Reading Nanobody Substitutions Against an Acyl Carrier Protein

The target is an acyl carrier protein from Bombilactobacillus bombi. Its site is largely helical and acidic, with exposed hydrophobic side chains. The binder is a 124-residue nanobody, numbered sequentially rather than by an antibody scheme. All structures and binding outcomes here are computed, and none is measured.

Target sequence: MTKDEIFEKVKTIIVQQTGISKEKIFLNSNIKNDLNVDSLDIFEVINELEDQFKIRIEDETGIETVGDLVNFVHHQLSIN

Starting nanobody: QVKLEESGGGSVQTGGSLRLTCAASGRTDSVRSYGWFRQAPGKEREFVSGIIASTGWTGYADSVKGRFTISRDNAKNTVDLQMNSLKPEDTAIYYCAAHLPGNRLRGQERFAYWGQGTQVTVSS

Backbone model:
Amino acid sequence: MTKDEIFEKVKTIIVQQTGISKEKIFLNSNIKNDLNVDSLDIFEVINELEDQFKIRIEDETGIETVGDLVNFVHHQLSIN
Amino acid sequence: QVKLEESGGGSVQTGGSLRLTCAASGRTDSVRSYGWFRQAPGKEREFVSGIIASTGWTGYADSVKGRFTISRDNAKNTVDLQMNSLKPEDTAIYYCAAHLPGNRLRGQERFAYWGQGTQVTVSS
Repeated sequence: MTKDEIFEKVKTIIVQQTGISKEKIFLNSNIKNDLNVDSLDIFEVINELEDQFKIRIEDETGIETVGDLVNFVHHQLSIN
Repeated sequence: QVKLEESGGGSVQTGGSLRLTCAASGRTDSVRSYGWFRQAPGKEREFVSGIIASTGWTGYADSVKGRFTISRDNAKNTVDLQMNSLKPEDTAIYYCAAHLPGNRLRGQERFAYWGQGTQVTVSS
């Protein structure tokens, strides 16, 4: 998958879990601070990302923005 | 279906510790994640901690991070919540919950199966 395709899927997951408008989600959005998500939202987003991409996210090291998450998912898919 | 039974609740003083256990039975191999939630008098039920069954990834509410530890024992089909440095604000009914795939994802509504709850009371 391309990074653009991953970004669109990540946006859809975030909208589904949080109810945030899709138009407010950018690659530079800070997941905790800019998107006003709580800890349950984050847990559910992680759970859904693992399910939809068939990847493992064992910790959130270095993942602060949506772009960081997209890059992480892209990397996990490429080393498969 | 999944059946969940909590145990380990009780009364402790501020600074004390308790360990809650959630015993899971039934179709537990289908569980995607387990969560601990709590509901204090007059408040809405809130997320405390969760563990993803496939990876063991753990999440915590900010209010309990560093004090509570969630763990899972696959052989016993239990999910434990170790609660240290307890405060009066931790007083609540604590619920174990299980998320199974195949539903629309909506916060705590993703958790289709719930235990009956166990009371935790922290006195000052």

In the starting model, the target's L40, F43 and I46 meet framework and CDR2 side chains, while its E44, N47, E48, E50 and D51 meet polar partners in the binding loops. Every substitution is in the binder and is made on the running best, initially the starting design.

Q: Binder G50 in CDR2 grazes target F43, and H99 in CDR3 hydrogen-bonds to target N47. Would dropping the G50L and H99T variant mean missing a better binder?

A: No, drop it; predicted binding declines. No reliable pose emerges. Leucine may crowd a space that suits glycine, but the two effects cannot be separated.

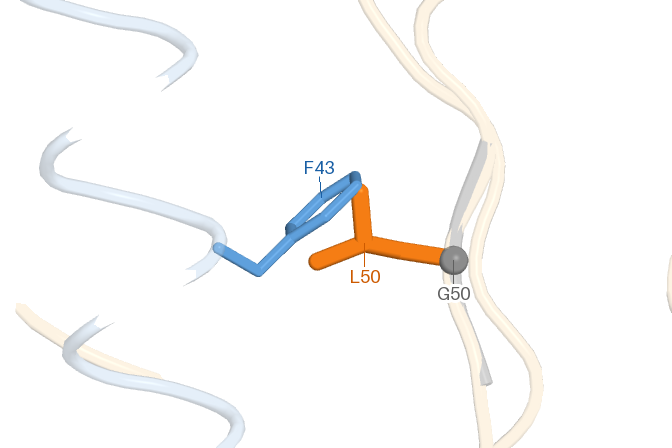
G50L near target F43, with the variant laid onto the earlier pose, the old side chain gray, the new one orange and the target blue. These views use one predicted model apiece and draw its polar contacts as dashes; only those that persist from model to model count as bonds in the text.

Q: In CDR3, L105 brushes target Q17, while R110 hydrogen-bonds to target Q17 and forms salt bridges with E44 and E48. Is L105I with R110A likely to strengthen binding?

A: No, it is predicted to be neutral, so the starting design stays. I105 still brushes Q17, and A110 only grazes E44. Binder R32 picks up target E48 and binder H99 switches from N47 to E44, which may compensate for the missing arginine.

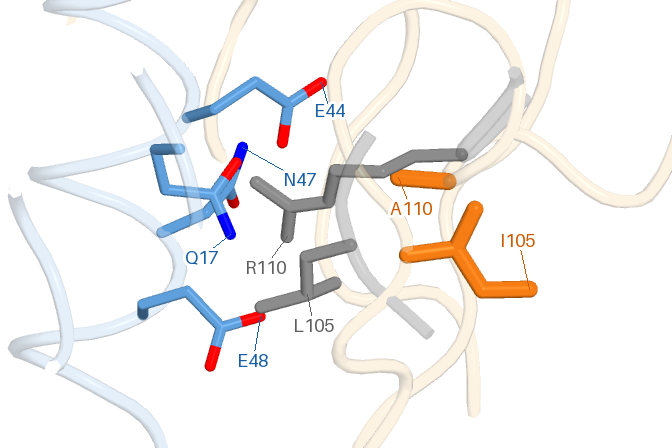
R110A and L105I with target Q17, E44, N47 and E48.

Q: T55 in CDR2 hydrogen-bonds to target E50 and rests against it and R56. Would T55E be preferred over the running best?

A: No, the running best is predicted to bind better. The variant has no dependable pose. Repulsion between the new carboxylate and target E50 is a plausible cause.

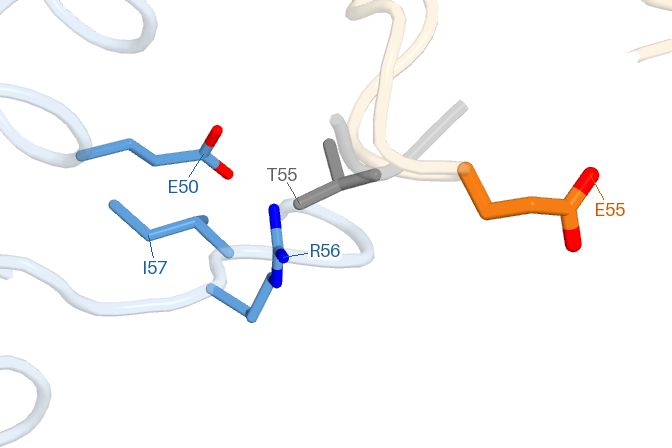
T55E with target E50, R56 and I57.

Q: Binder T55 contacts target E50 and R56, and G107 in CDR3 lightly touches target L40 and E44. Would skipping T55K with G107Y mean missing a better binder?

A: No, skip it; modelled binding falls, and the pose is uncertain. Lysine offers the opposite charge to glutamate, yet neither variant helps, so position 55 may need a short side chain. The tyrosine could also be responsible.

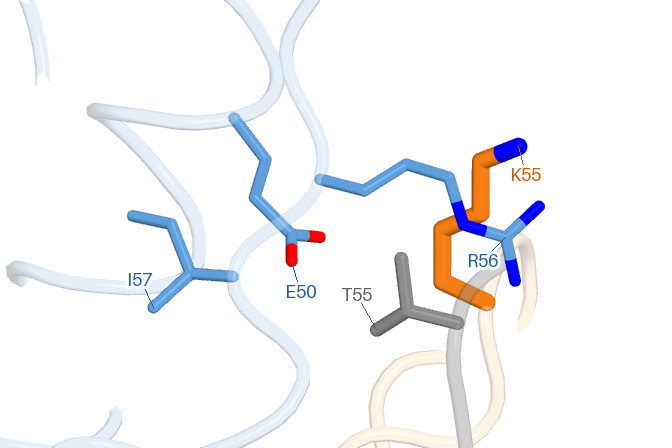
T55K with target E50, R56 and I57.

Q: W57 in CDR2 lies against target F43, I46, E58, D59 and E60. Is W57F likely to strengthen binding?

A: Yes, the predicted gain is large, and W57F enters the running best. The phenylalanine keeps most of those contacts, leaves E60 and reaches target I57. Binder T55 gains a backbone hydrogen bond to target R56, and binder R32 a salt bridge with E48. The smaller ring probably seats better on this hydrophobic patch and lets the loop settle.

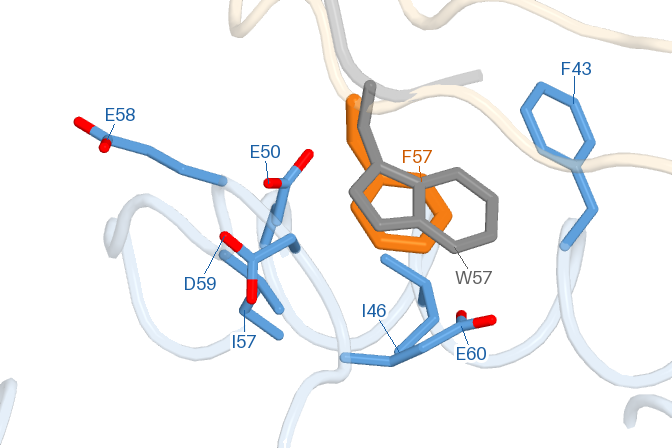
W57F with target F43, I46, I57, E58, D59 and E60.

Q: F111 in CDR3 makes only glancing contact with target L40, F43 and E44. Would F111Y be preferred over the running best?

A: Yes, it is predicted to bind better, and F111Y joins W57F. The tyrosine packs against target E44 and hydrogen-bonds to it. Binder H99 also bonds to E44, while R110 moves its salt bridge from E44 to target D41. The added hydroxyl likely turns a loosely placed ring into a partner for the carboxylate.

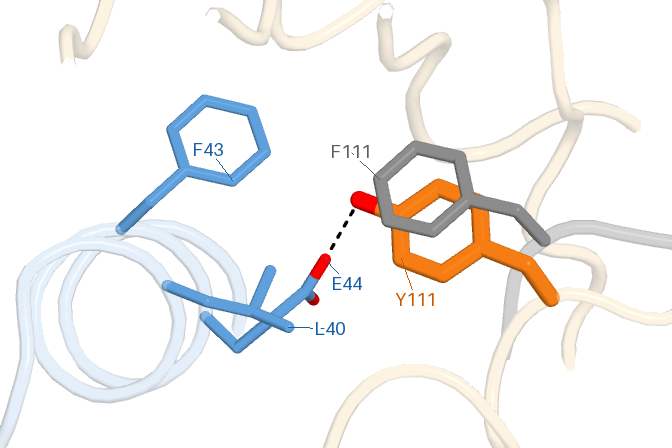
F111Y with target L40, F43 and E44.

Q: Binder F57 sits against target F43, I46, I57, E58 and D59. Would leaving out F57M mean missing a better binder?

A: No, leave it out; predicted binding drops sharply. Methionine touches target I46, I57 and E60 but loses F43. A flexible chain probably cannot replace a flat ring against that aromatic neighbour.

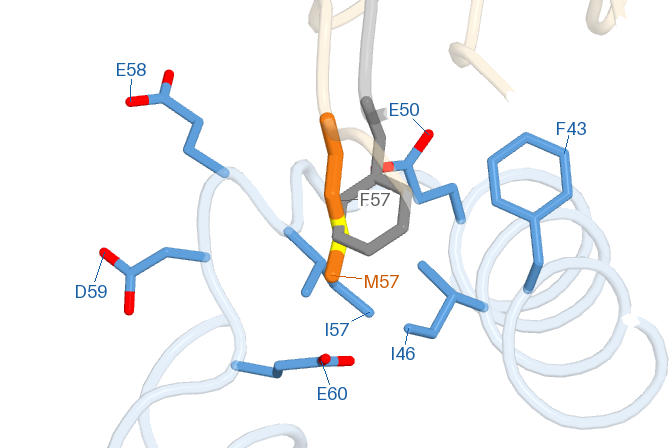
F57M with target F43, I46, I57 and E60.

Q: R32 in CDR1 forms salt bridges with target E48 and D51 and packs against D51. Is R32Y likely to strengthen binding?

A: No, it is predicted to weaken it greatly. Tyrosine lies against target N47 and D51 and hydrogen-bonds to D51, but the salt bridges go. Binder S33, D62 and R106 also lose links to target N47, K32 and V15, respectively. The new contacts apparently do not cover these losses.

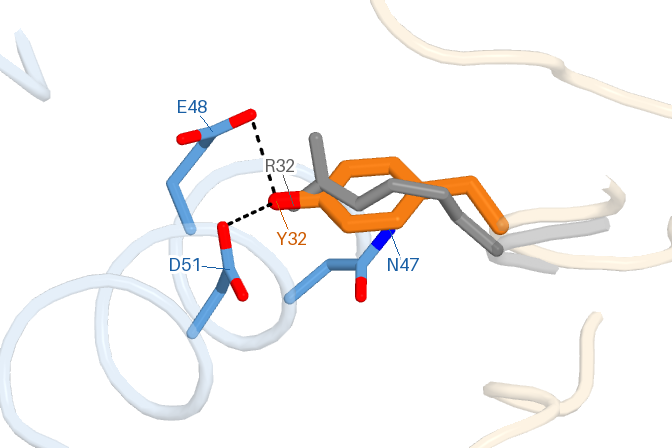
R32Y with target N47, E48 and D51.

Q: Binder H99 now hydrogen-bonds to target E44. Would H99L be preferred over the running best?

A: No; neither is predicted to bind better, and histidine stays. Leucine only skims target E44 and N47, while binder R110 trades its salt bridge to D41 for ones to E44 and E48. The histidine's bond seems dispensable, perhaps because the arginine can step in.

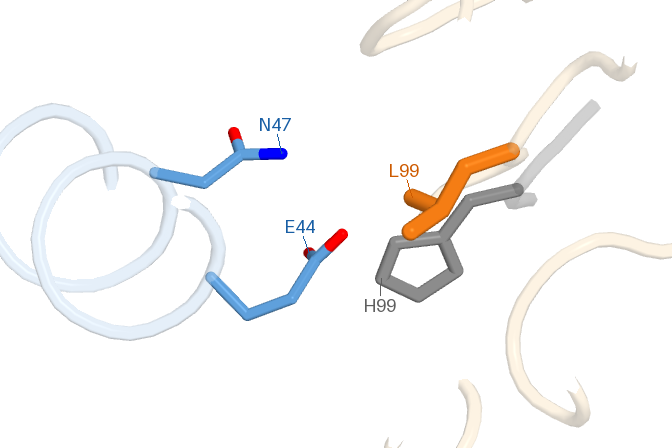
H99L with target E44 and N47.

Q: Binder R32 pairs with target E48 and D51, and G59 in CDR2 grazes target F43. Would discarding R32I with G59A mean missing a better binder?

A: No, discard it; computed binding is far weaker. A59 packs against F43, but I32 hardly reaches target N47, and binder R106 loses hydrogen bonds to the backbone of target V15 and Q16. A short nonpolar side chain probably offers this acidic stretch too little, although G59A may share the blame.

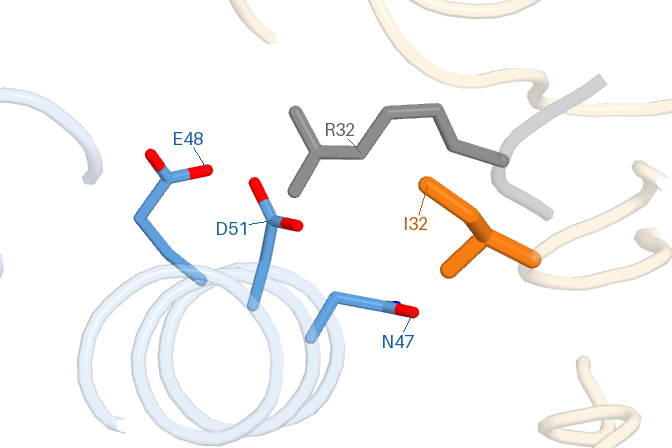
R32I with target N47, E48 and D51.

Q: The ring of binder F57 contacts target F43, I46 and residues I57 to D59. Is F57L likely to strengthen binding?

A: No, the model predicts a large loss. Leucine keeps only target I57 and E58, and binder T55 loses its backbone bond to target R56. Taken with tryptophan and methionine, this suggests that the patch favors a compact aromatic ring, and that hydrophobicity alone is insufficient.

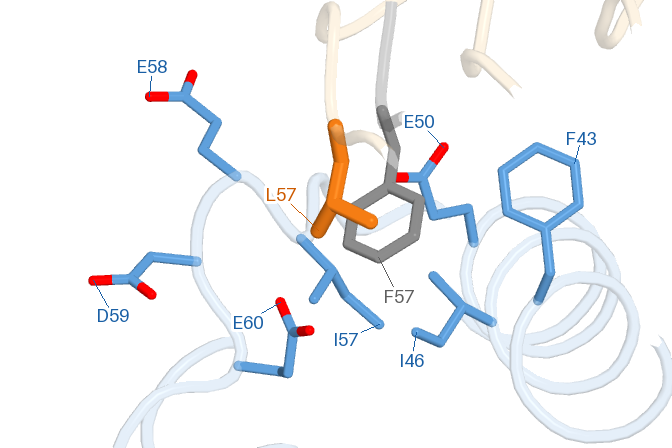
F57L with target F43, I46, I57 and E58.

Q: Binder G50 just touches target F43, and G107 just touches target L40. Would G50R with G107F be preferred over the running best?

A: No, the running best is predicted to bind far better. No trustworthy pose is found. Both substitutions put bulk where there was no side chain, so crowding is plausible at either position.

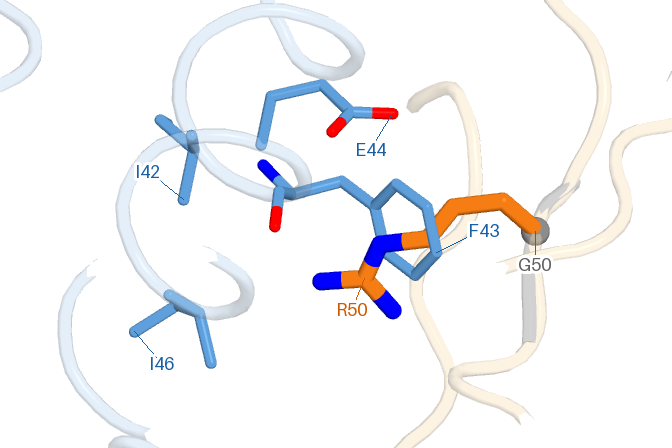
G50R, with the variant laid onto the earlier pose, near target I42, F43, E44 and I46.

Q: In CDR3, R104 brushes target Q16 and G107 brushes target L40. Would dropping R104Y with G107D mean missing a better binder?

A: No, drop it; predicted binding declines steeply. Y104 still only brushes Q16, and D107 finds no lasting partner. Binder R106 loses its bonds to the backbone of target V15 and Q16, and binder R32 its salt bridge with D51. The pair makes the loop more negative beside an acidic surface and may also reshape it.

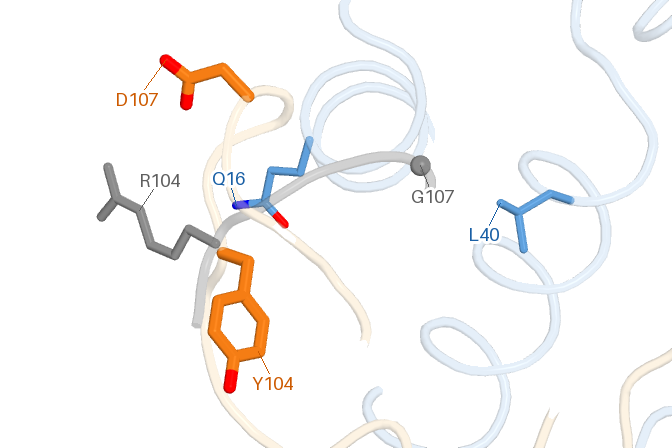
R104Y and G107D with target Q16 and L40.

Q: Binder T55 hydrogen-bonds to target E50 and now also has a backbone bond to target R56. With W57F and F111Y in place, is T55E likely to strengthen binding?

A: No, it is expected to weaken it greatly. The glutamate sits close to target E50, and threonine's hydrogen bonds are gone. This supports the earlier inference that the like charges repel.

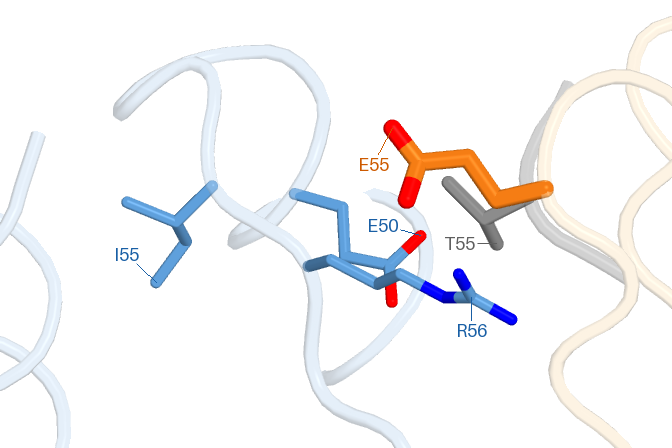
T55E with target E50, I55 and R56.

Q: Binder G50 lies at the edge of target F43. Would G50S be preferred over the running best?

A: No, the running best is far ahead in predicted binding. Serine packs against F43, but binder framework residue F47 loses its own contact there, and binder H99 shifts from target E44 to N47. Even a small side chain seems to disturb the fit around F43, consistent with the leucine and arginine variants.

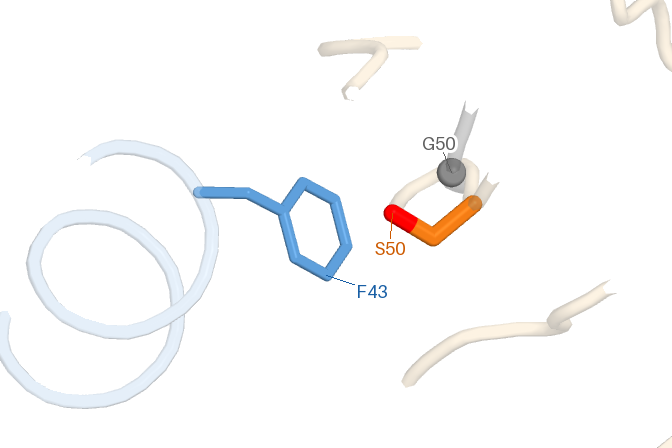
G50S with target F43.

Q: Binder Y111 packs against target E44 and hydrogen-bonds to it. Would setting aside Y111L mean missing a better binder?

A: No, set it aside; modelled binding is much weaker. Leucine makes no consistent contact. Binder H99 loses its bond to E44, and framework F37 loses target L40. Tyrosine's reach and hydroxyl probably help hold this region together.

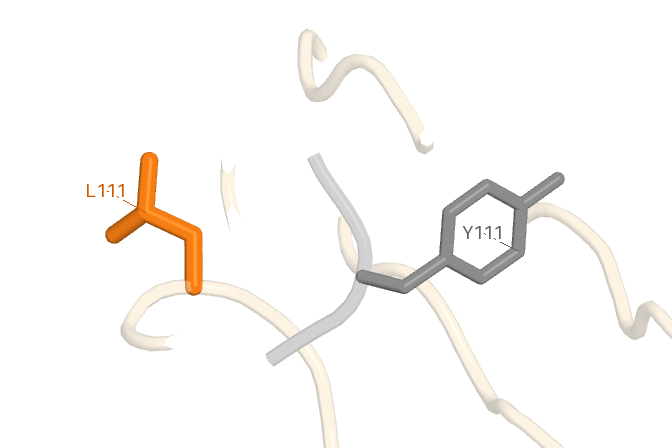
Y111L, with the earlier binder laid onto the variant's pose and no target residue drawn.

Q: Binder R32 forms salt bridges with target E48 and D51, and I52 in CDR2 rests on target F43, I46 and N47. Is R32W with I52N likely to strengthen binding?

A: Yes, predicted binding improves, and both substitutions enter the running best. W32 lies across target N47, E48 and D51 and hydrogen-bonds to E44. N52 gives up the hydrophobic contacts but hydrogen-bonds to N47, which loses its bond to binder S33. Tryptophan's broad ring and NH may replace the salt bridges in a way tyrosine and isoleucine cannot. Neither substitution is tested alone, so the credit belongs to the pair.

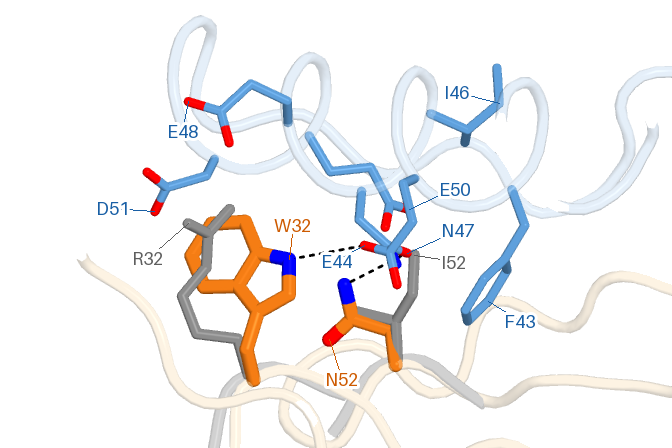
R32W and I52N with target F43, E44, I46, N47, E48 and D51.

Q: Binder H99 hydrogen-bonds to target E44, while R110 packs against E44, bonds to target Q17 and forms a salt bridge with D41. Would H99D with R110A be preferred over the running best?

A: No, the running best is predicted to bind far better. D99 puts a negative charge beside E44, A110 has no stable contact, and binder W32 and S33 lose their bonds to E44. Earlier variants containing H99L or R110A are neutral, so repulsion from aspartate is a likely cause, though losing both partners of E44 together may also matter.

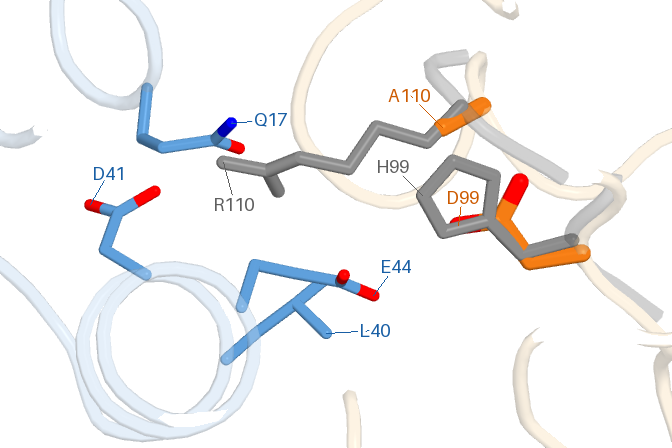
R110A and H99D with target Q17, L40, D41 and E44.

The best design overall carries R32W, I52N, W57F and F111Y. It is predicted to bind far better than the starting nanobody, and its interface is modelled with confidence.

Final nanobody: QVKLEESGGGSVQTGGSLRLTCAASGRTDSVWSYGWFRQAPGKEREFVSGINASTGFTGYADSVKGRFTISRDNAKNTVDLQMNSLKPEDTAIYYCAAHLPGNRLRGQERYAYWGQGTQVTVSS

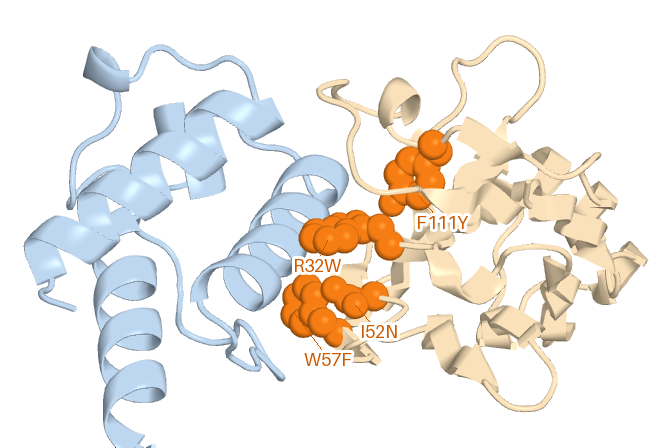
The whole final complex, with the target pale blue, the binder pale orange and the side chains that differ from the start as orange spheres.

On the target's hydrophobic patch of F43, I46 and I57, the predictions favor phenylalanine at binder position 57 over tryptophan, methionine or leucine. Framework F37 and F47 cover target L40, and F47 also meets F43. Glycine is favored at binder position 50, and perhaps at 107, although that position is only changed alongside others.

On the acidic helix, the predictions favor hydrogen-bond donors: tyrosine at binder position 111 for target E44, threonine at 55 for target E50, and tryptophan at 32 together with asparagine at 52 for the stretch from target E44 to D51. Binder R106 holds the backbone of target V15 and Q16 but is never varied, while H99 and R110 each appear replaceable in some settings.

The predictions disfavor acidic side chains facing target E50 and probably E44, added bulk at binder position 50, and nonaromatic replacements at 57 or 111. Opposite charge alone is a poor guide here, since fit and well-placed hydrogen bonds appear to count for at least as much.